# Side-chain swaps in a minibinder against a BlaI/MecI/CopY family regulator

The target is a BlaI/MecI/CopY family transcriptional regulator from Mycobacteriales.

Target sequence: MNTSLEVSGTDLRYLLTAYLLEHGPATVDELVDALTYHGFRTVGRASKSVSDALRWERARGRVIRFRRGRYRPGSMPRATEHRIFKRVRALHDEVAELSRRGGHGRTQPNFPAA

Starting binder sequence: MESPRELFRRYLPEMRRDYEELQRRAESGESDLTSEEIQILDRYEEVERIIEQGGGSPSPPPPSSDPESYLQQRINILRWLIDNIERYLQ

Modelled complex:
């Protein structure tokens, strides 16, 4: 049974930033392991997806690369932090719902109509 | 309930104003950001999420390999958002 939730884009970025805020500095491999442990998977190669997401969070100042391959939380407004944790909680709830259903049905948001 | 197209039409003028203001500051040689300017991209992150969920959108531009001011990075990201919205509204 598939019990993982696929994440990308802003959702992946938020999961990584929240992890760093909660647990302190981490490597890309540690972040990949954390995603898997919590029931998430990336689109495509995990290390590349995580690295790309961290680059975007670095551009916003939320994540700082302080050594090659090592990242720590930066800074952000309180409203931004609240928004991130609120979305992250919803994503964890989706994983929990997926696991409860035994992989039956989708818990990912539908894309808006084009 | 407001559709994605209505939301994009509502946000686009404000995004253009922000983009033009930051561009003017960059052209004048200013590289520092005000507190309001630091938070400017946070205002539009829900729009960004909707664009991402729509599929087929180009990835945002990566940070330059050369040093780049935070001002220029925000200009580049706003340009990317505006381009994607304009494409959706065609």

All structures and binding outcomes described here are computational predictions, and none has been measured.

## The binder's loop and flanking helices

The I38V/S64G mutant's predicted affinity rises above that of the starting design. Binder position 38, in helix 2, has no steady target contact as isoleucine or valine, while Gly64 in the loop grazes target Arg55. New contacts appear elsewhere: binder Gln53 hydrogen-bonds to target Asp11, and binder Pro63 and Tyr70 rest against target Trp56 and Ala59, respectively. Glycine's flexibility may let the loop settle, although neither swap is tested alone. This mutant becomes the running best.

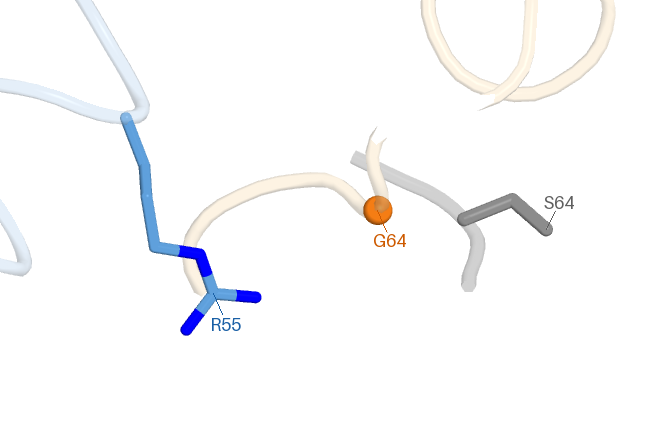
S64G beside target Arg55, with the old side chain in gray, the new one in orange and target residues in blue. Dashes in these pictures mark polar contacts in a single prediction; the description keeps to bonds found in a majority of the models.

Following Q53E/Q73D, the binder is expected to hold the target more tightly, and both swaps are carried forward. Binder position 53 trades its hydrogen bond to target Asp11 for a salt bridge with target Arg87, while position 73, in helix 3, stays against target Trp56. The pose shifts: binder Leu41 gains contact with target Trp56 and Ala59, binder Asp42 pairs with target Arg60, and binder Pro62 leaves target Asp52 and Arg55. Added negative charge plausibly suits this arginine-rich surface.

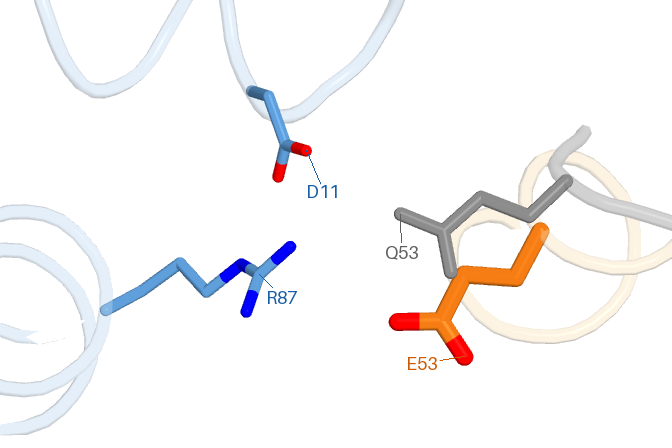
Q53E with target Asp11 and Arg87.

When the reversal D73Q is modeled, the complex is greatly destabilized, so binder Asp73 stays. Both side chains lie against target Trp56, and the loop contacts change only modestly, which leaves the size of the loss unexplained. Aspartate evidently matters in this background, perhaps through longer-range attraction to the basic target surface.

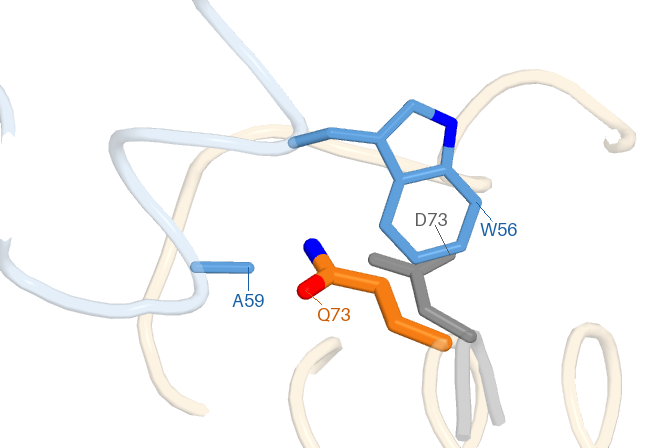
D73Q with target Trp56 and Ala59.

## Around target Thr10 and Trp56

Carrying R49H/E52P, the binder is predicted to fall far short of the running best. Before the swaps, binder Arg49 lies against target Thr10, and binder Glu52 fits against target Gly9 and Thr10, hydrogen-bonding to the threonine's backbone and side chain. The mutant cannot be placed reliably on the target. Proline lacks glutamate's carboxylate and tends to disrupt helices, but this pair does not separate its effect from the histidine's.

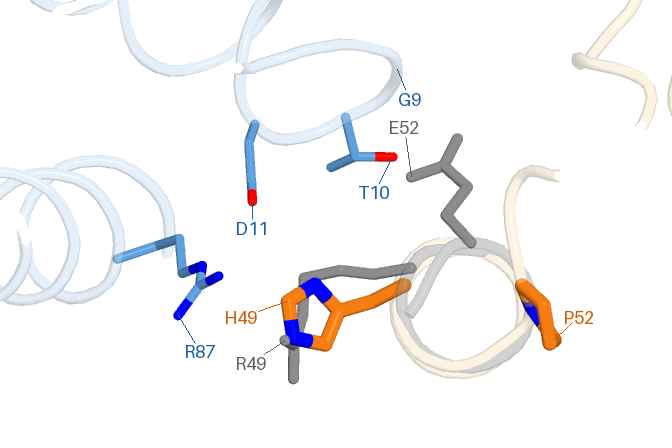
R49H/E52P laid onto the earlier design's pose, with target Gly9, Thr10, Asp11 and Arg87.

All told, the P63L/R74I mutant is computed to bind far more weakly, with no dependable bound arrangement. In the running best, binder Pro63 nestles against target Asp52, Arg55 and Trp56, and binder Arg74 donates a hydrogen bond to the backbone of target Ala59. An isoleucine side chain cannot supply that bond, and leucine loosens the backbone that proline constrains. Either change could contribute.

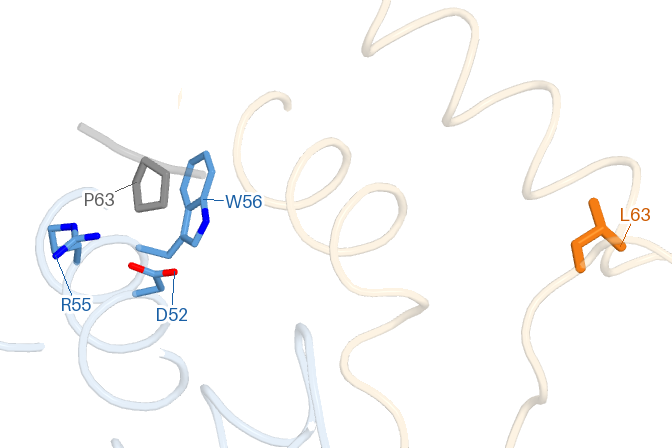
P63L laid onto the earlier design's pose, with target Asp52, Arg55 and Trp56.

The E52Q/P63I mutant's predicted affinity sinks far below that of the running best, and its position on the target is uncertain. Glutamine keeps the shape of binder Glu52 but offers target Thr10 a neutral, generally weaker hydrogen-bond acceptor. Isoleucine introduces a branched side chain where the loop meets target Trp56. With both patches altered, the loss cannot be assigned to either.

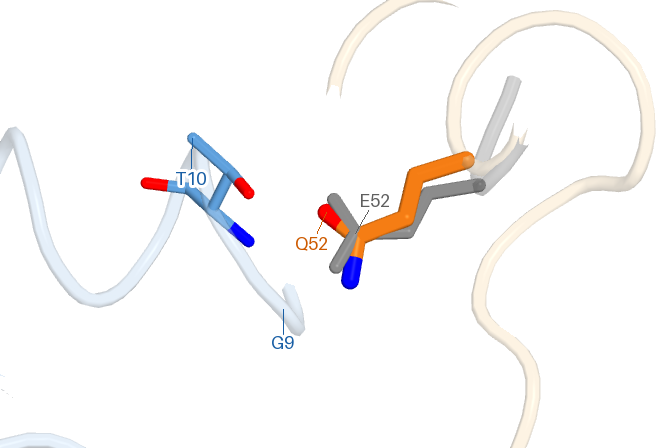
E52Q laid onto the earlier design's pose, with target Gly9 and Thr10.

Following S65Y/I77L, the binder is expected to hold the target much less tightly. Binder Ser65 has a backbone hydrogen bond to target Arg58, whereas Tyr65 leans on target Arg55 instead. Binder position 77 stays peripheral, brushing target Arg60 in place of Trp56. The pose shifts, and binder Pro63, Tyr70 and Asp73 lose their respective contacts with target Asp52, Ala59 and Trp56. The bulky ring may displace the loop and helix 3, though the leucine could also play a part.

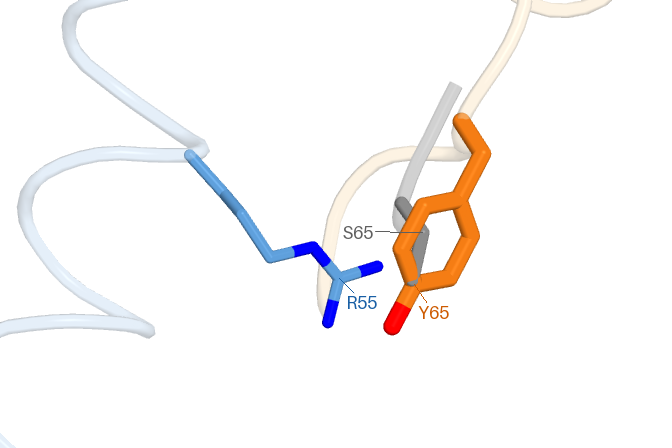
S65Y with target Arg55.

When L41R is modeled, the complex is severely destabilized and no convincing pose emerges. Binder Leu41 normally sits against target Trp56, Ala59 and Arg60, using a largely nonpolar patch within a charged surface. Arginine probably spoils that fit while bringing a positive charge close to target Arg60.

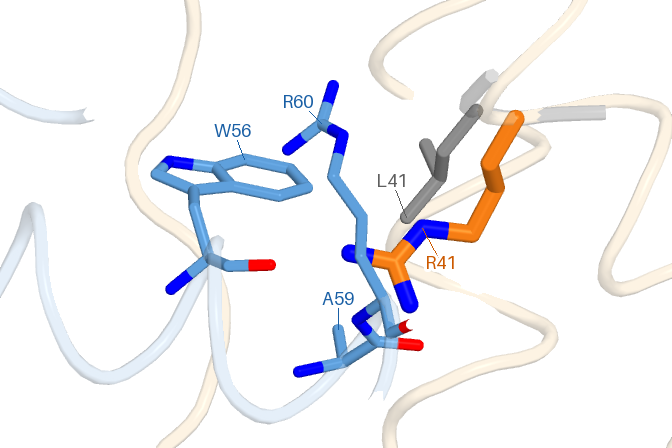
L41R laid onto the earlier design's pose, with target Trp56, Ala59 and Arg60.

## The acidic face of helix 2

The binder carrying E52A/E53V underperforms the running best by a wide margin in predicted binding, and its placement is unresolved. Alanine cannot reproduce the hydrogen bonds from binder Glu52 to target Thr10, nor can valine replace the salt bridge from binder Glu53 to target Arg87. Losing these polar interactions is a likely cause, though each swap's share is unknown.

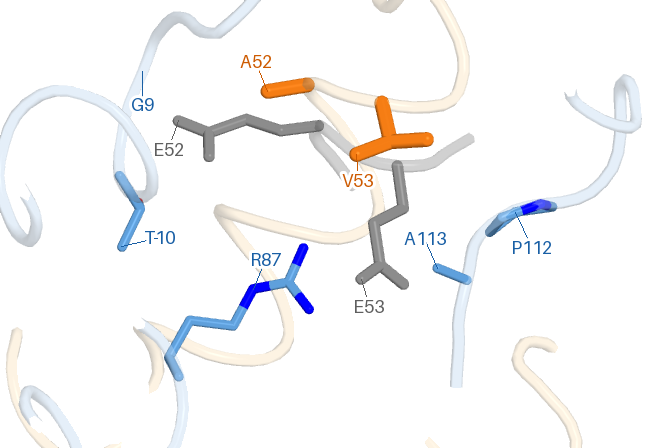
E52A/E53V with target Gly9, Thr10, Arg87, Pro112 and Ala113.

Overall, the D42N/E52R mutant is computed to bind much more weakly and has no trustworthy pose. Asparagine removes the charge with which binder Asp42 pairs with target Arg60 and Arg62. At binder position 52, arginine puts a long hydrogen-bond donor where an acceptor meets target Thr10. Together they make helix 2 less negative, which presumably suits the target's arginines poorly.

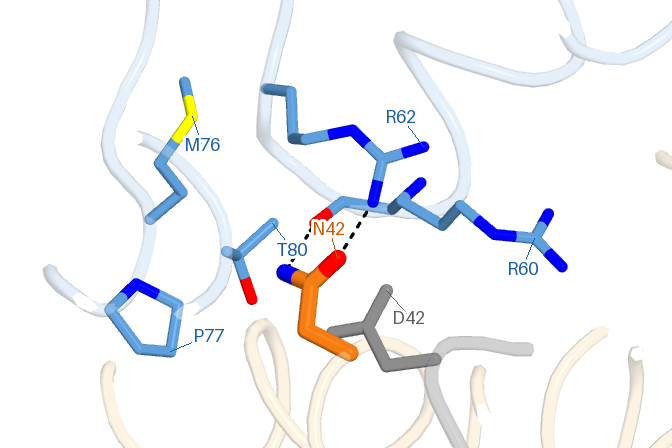
D42N with target Arg60, Arg62, Met76, Pro77 and Thr80.

The E45V/S65W mutant's predicted affinity drops far below that of the running best, again without a reliable bound structure. Binder Glu45 forms salt bridges with target Arg13, Arg60, Arg62 and Arg83 and hydrogen-bonds to target Tyr14, which apparently offsets the nearby negative charge of target Glu57. Valine can make none of these bonds. That loss is a plausible explanation, but the large tryptophan in the loop may also interfere.

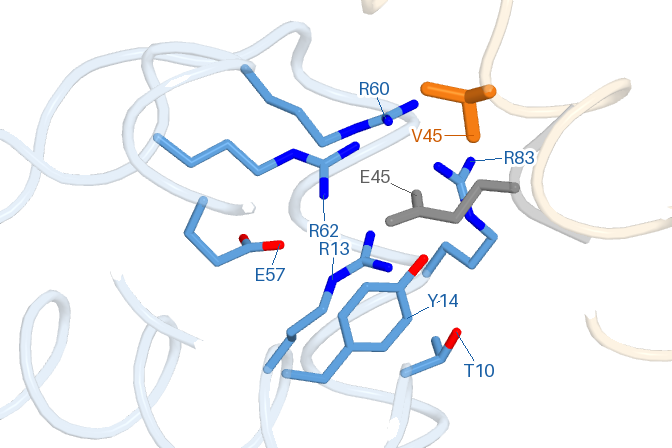
E45V with target Thr10, Arg13, Tyr14, Glu57, Arg60, Arg62 and Arg83.

Following E52S, the binder is expected to bind far less tightly and can no longer be positioned with confidence. This swap isolates binder position 52. Serine can form hydrogen bonds, but it is short and neutral, so the result suggests that holding target Gly9 and Thr10 in this pose depends on glutamate's reach, its charge or both.

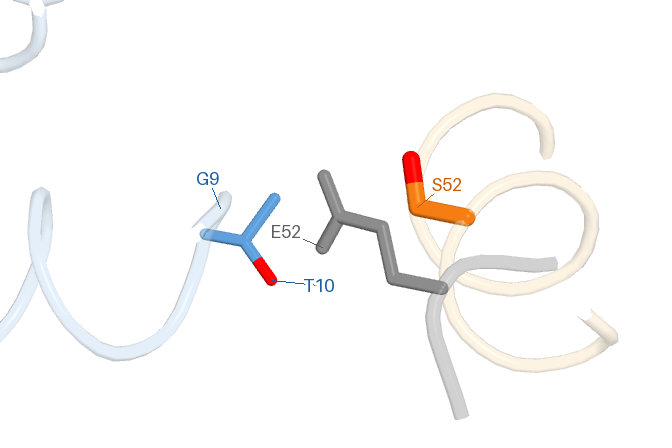
E52S with target Gly9 and Thr10.

## Between target Asp11 and Arg87

When R49H is modeled alone, the complex is stabilized, and this mutant becomes the running best. Binder Arg49 touches target Thr10 but holds its positive charge near target Arg87. His49 keeps the Thr10 contact, lies against Arg87 and adds a hydrogen bond to target Asp11. A mostly neutral ring probably relieves repulsion while suiting both charged neighbors. The earlier R49H/E52P loss therefore points to the proline swap.

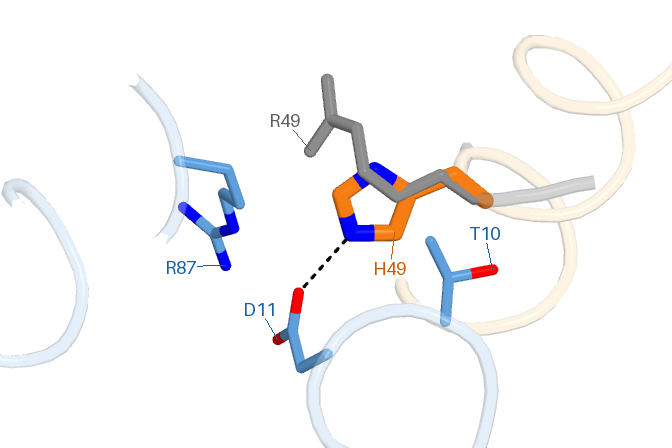
R49H with target Thr10, Asp11 and Arg87.

With H49E, the binder is predicted to trail the running best by a large margin, so His49 is retained. Binder Glu49 gains a salt bridge with target Arg87, but gives up the contact with target Thr10 and the hydrogen bond to target Asp11, whose negative charge it now approaches. Between an acid and a base, a side chain of either charge seems to meet repulsion.

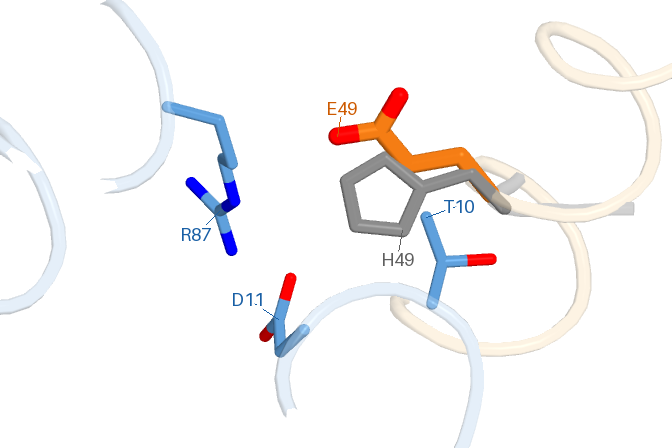
H49E with target Thr10, Asp11 and Arg87.

## The loop beside target Arg55 and Arg58

On balance, the S65A mutant is computed to bind about as well as the running best, which stays unchanged. Binder Ala65 preserves the hydrogen bond to target Arg58 because that bond comes from the binder's backbone. The serine hydroxyl thus appears dispensable. Small size may matter more, although tyrosine and tryptophan are tested here only alongside other swaps.

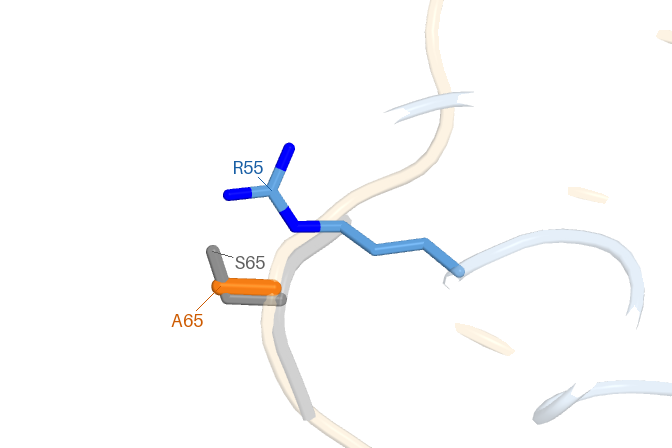
S65A with target Arg55.

The E52T/P63L mutant's predicted affinity stays roughly level with the running best, and the swaps are not kept. Binder Thr52 leaves target Gly9 and Thr10 for Trp56, while binder Leu63 meets target Arg55, Arg58 and Ala59. In this shifted pose, binder His49 takes over hydrogen bonding to target Thr10, binder Glu48 reaches target Trp56, and binder Leu41 loses its contacts with target Trp56, Ala59 and Arg60. The new contacts may compensate for the lost ones, so binder Glu52 is apparently replaceable in this setting.

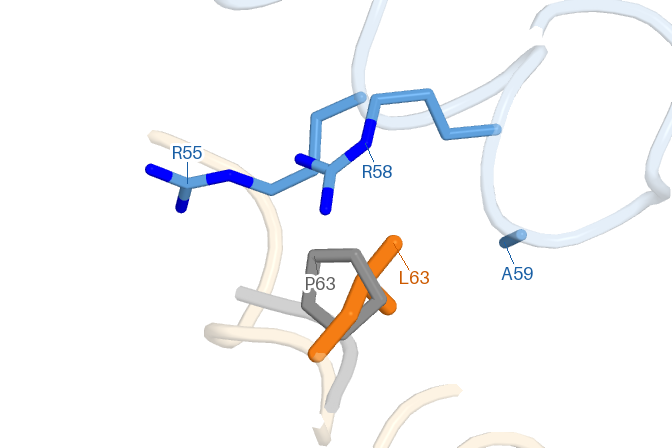
P63L with the old binder laid onto the new pose, showing target Arg55, Arg58 and Ala59.

## The interface as a whole

The best design overall carries I38V/R49H/Q53E/S64G/Q73D. It is predicted to bind far better than the starting design, and its interface is modeled with confidence.

Its sequence is: MESPRELFRRYLPEMRRDYEELQRRAESGESDLTSEEVQILDRYEEVEHIIEEGGGSPSPPPPGSDPESYLQDRINILRWLIDNIERYLQ

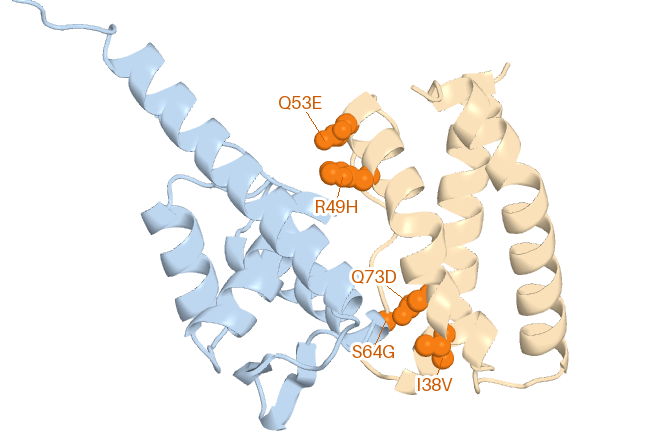
The whole final complex, with the target in pale blue, the binder in pale orange and side chains that differ from the start as orange spheres.

The predictions favor a binder that presents an acidic helix to the target's arginines. Binder Glu45 lies at the center of this network, with Asp42 and Glu48 beside it and Glu53 reaching target Arg87, although their individual contributions are not isolated. Single swaps give firmer support to other binder positions: nonpolar Leu41 against target Trp56 and Ala59, long and acidic Glu52 at target Thr10, polar but mostly neutral His49 between target Asp11 and Arg87, and aspartate over glutamine at 73.

Beyond helix 2, the favored model has binder Pro63 against target Arg55 and Trp56, binder Asp66 paired with target Arg65, and binder Tyr70 and Arg74 hydrogen-bonded to the target backbone at Arg58 and Ala59, respectively. Serine or alanine serves at binder position 65.

The predictions argue against arginine at binder position 41, either charge at 49, removal of the helix 2 carboxylates without compensating contacts and, more tentatively, bulky rings at 65. Negative charge appears to suit this target where the surrounding residues support it, but a new salt bridge may not repay the packing and hydrogen bonds that it displaces.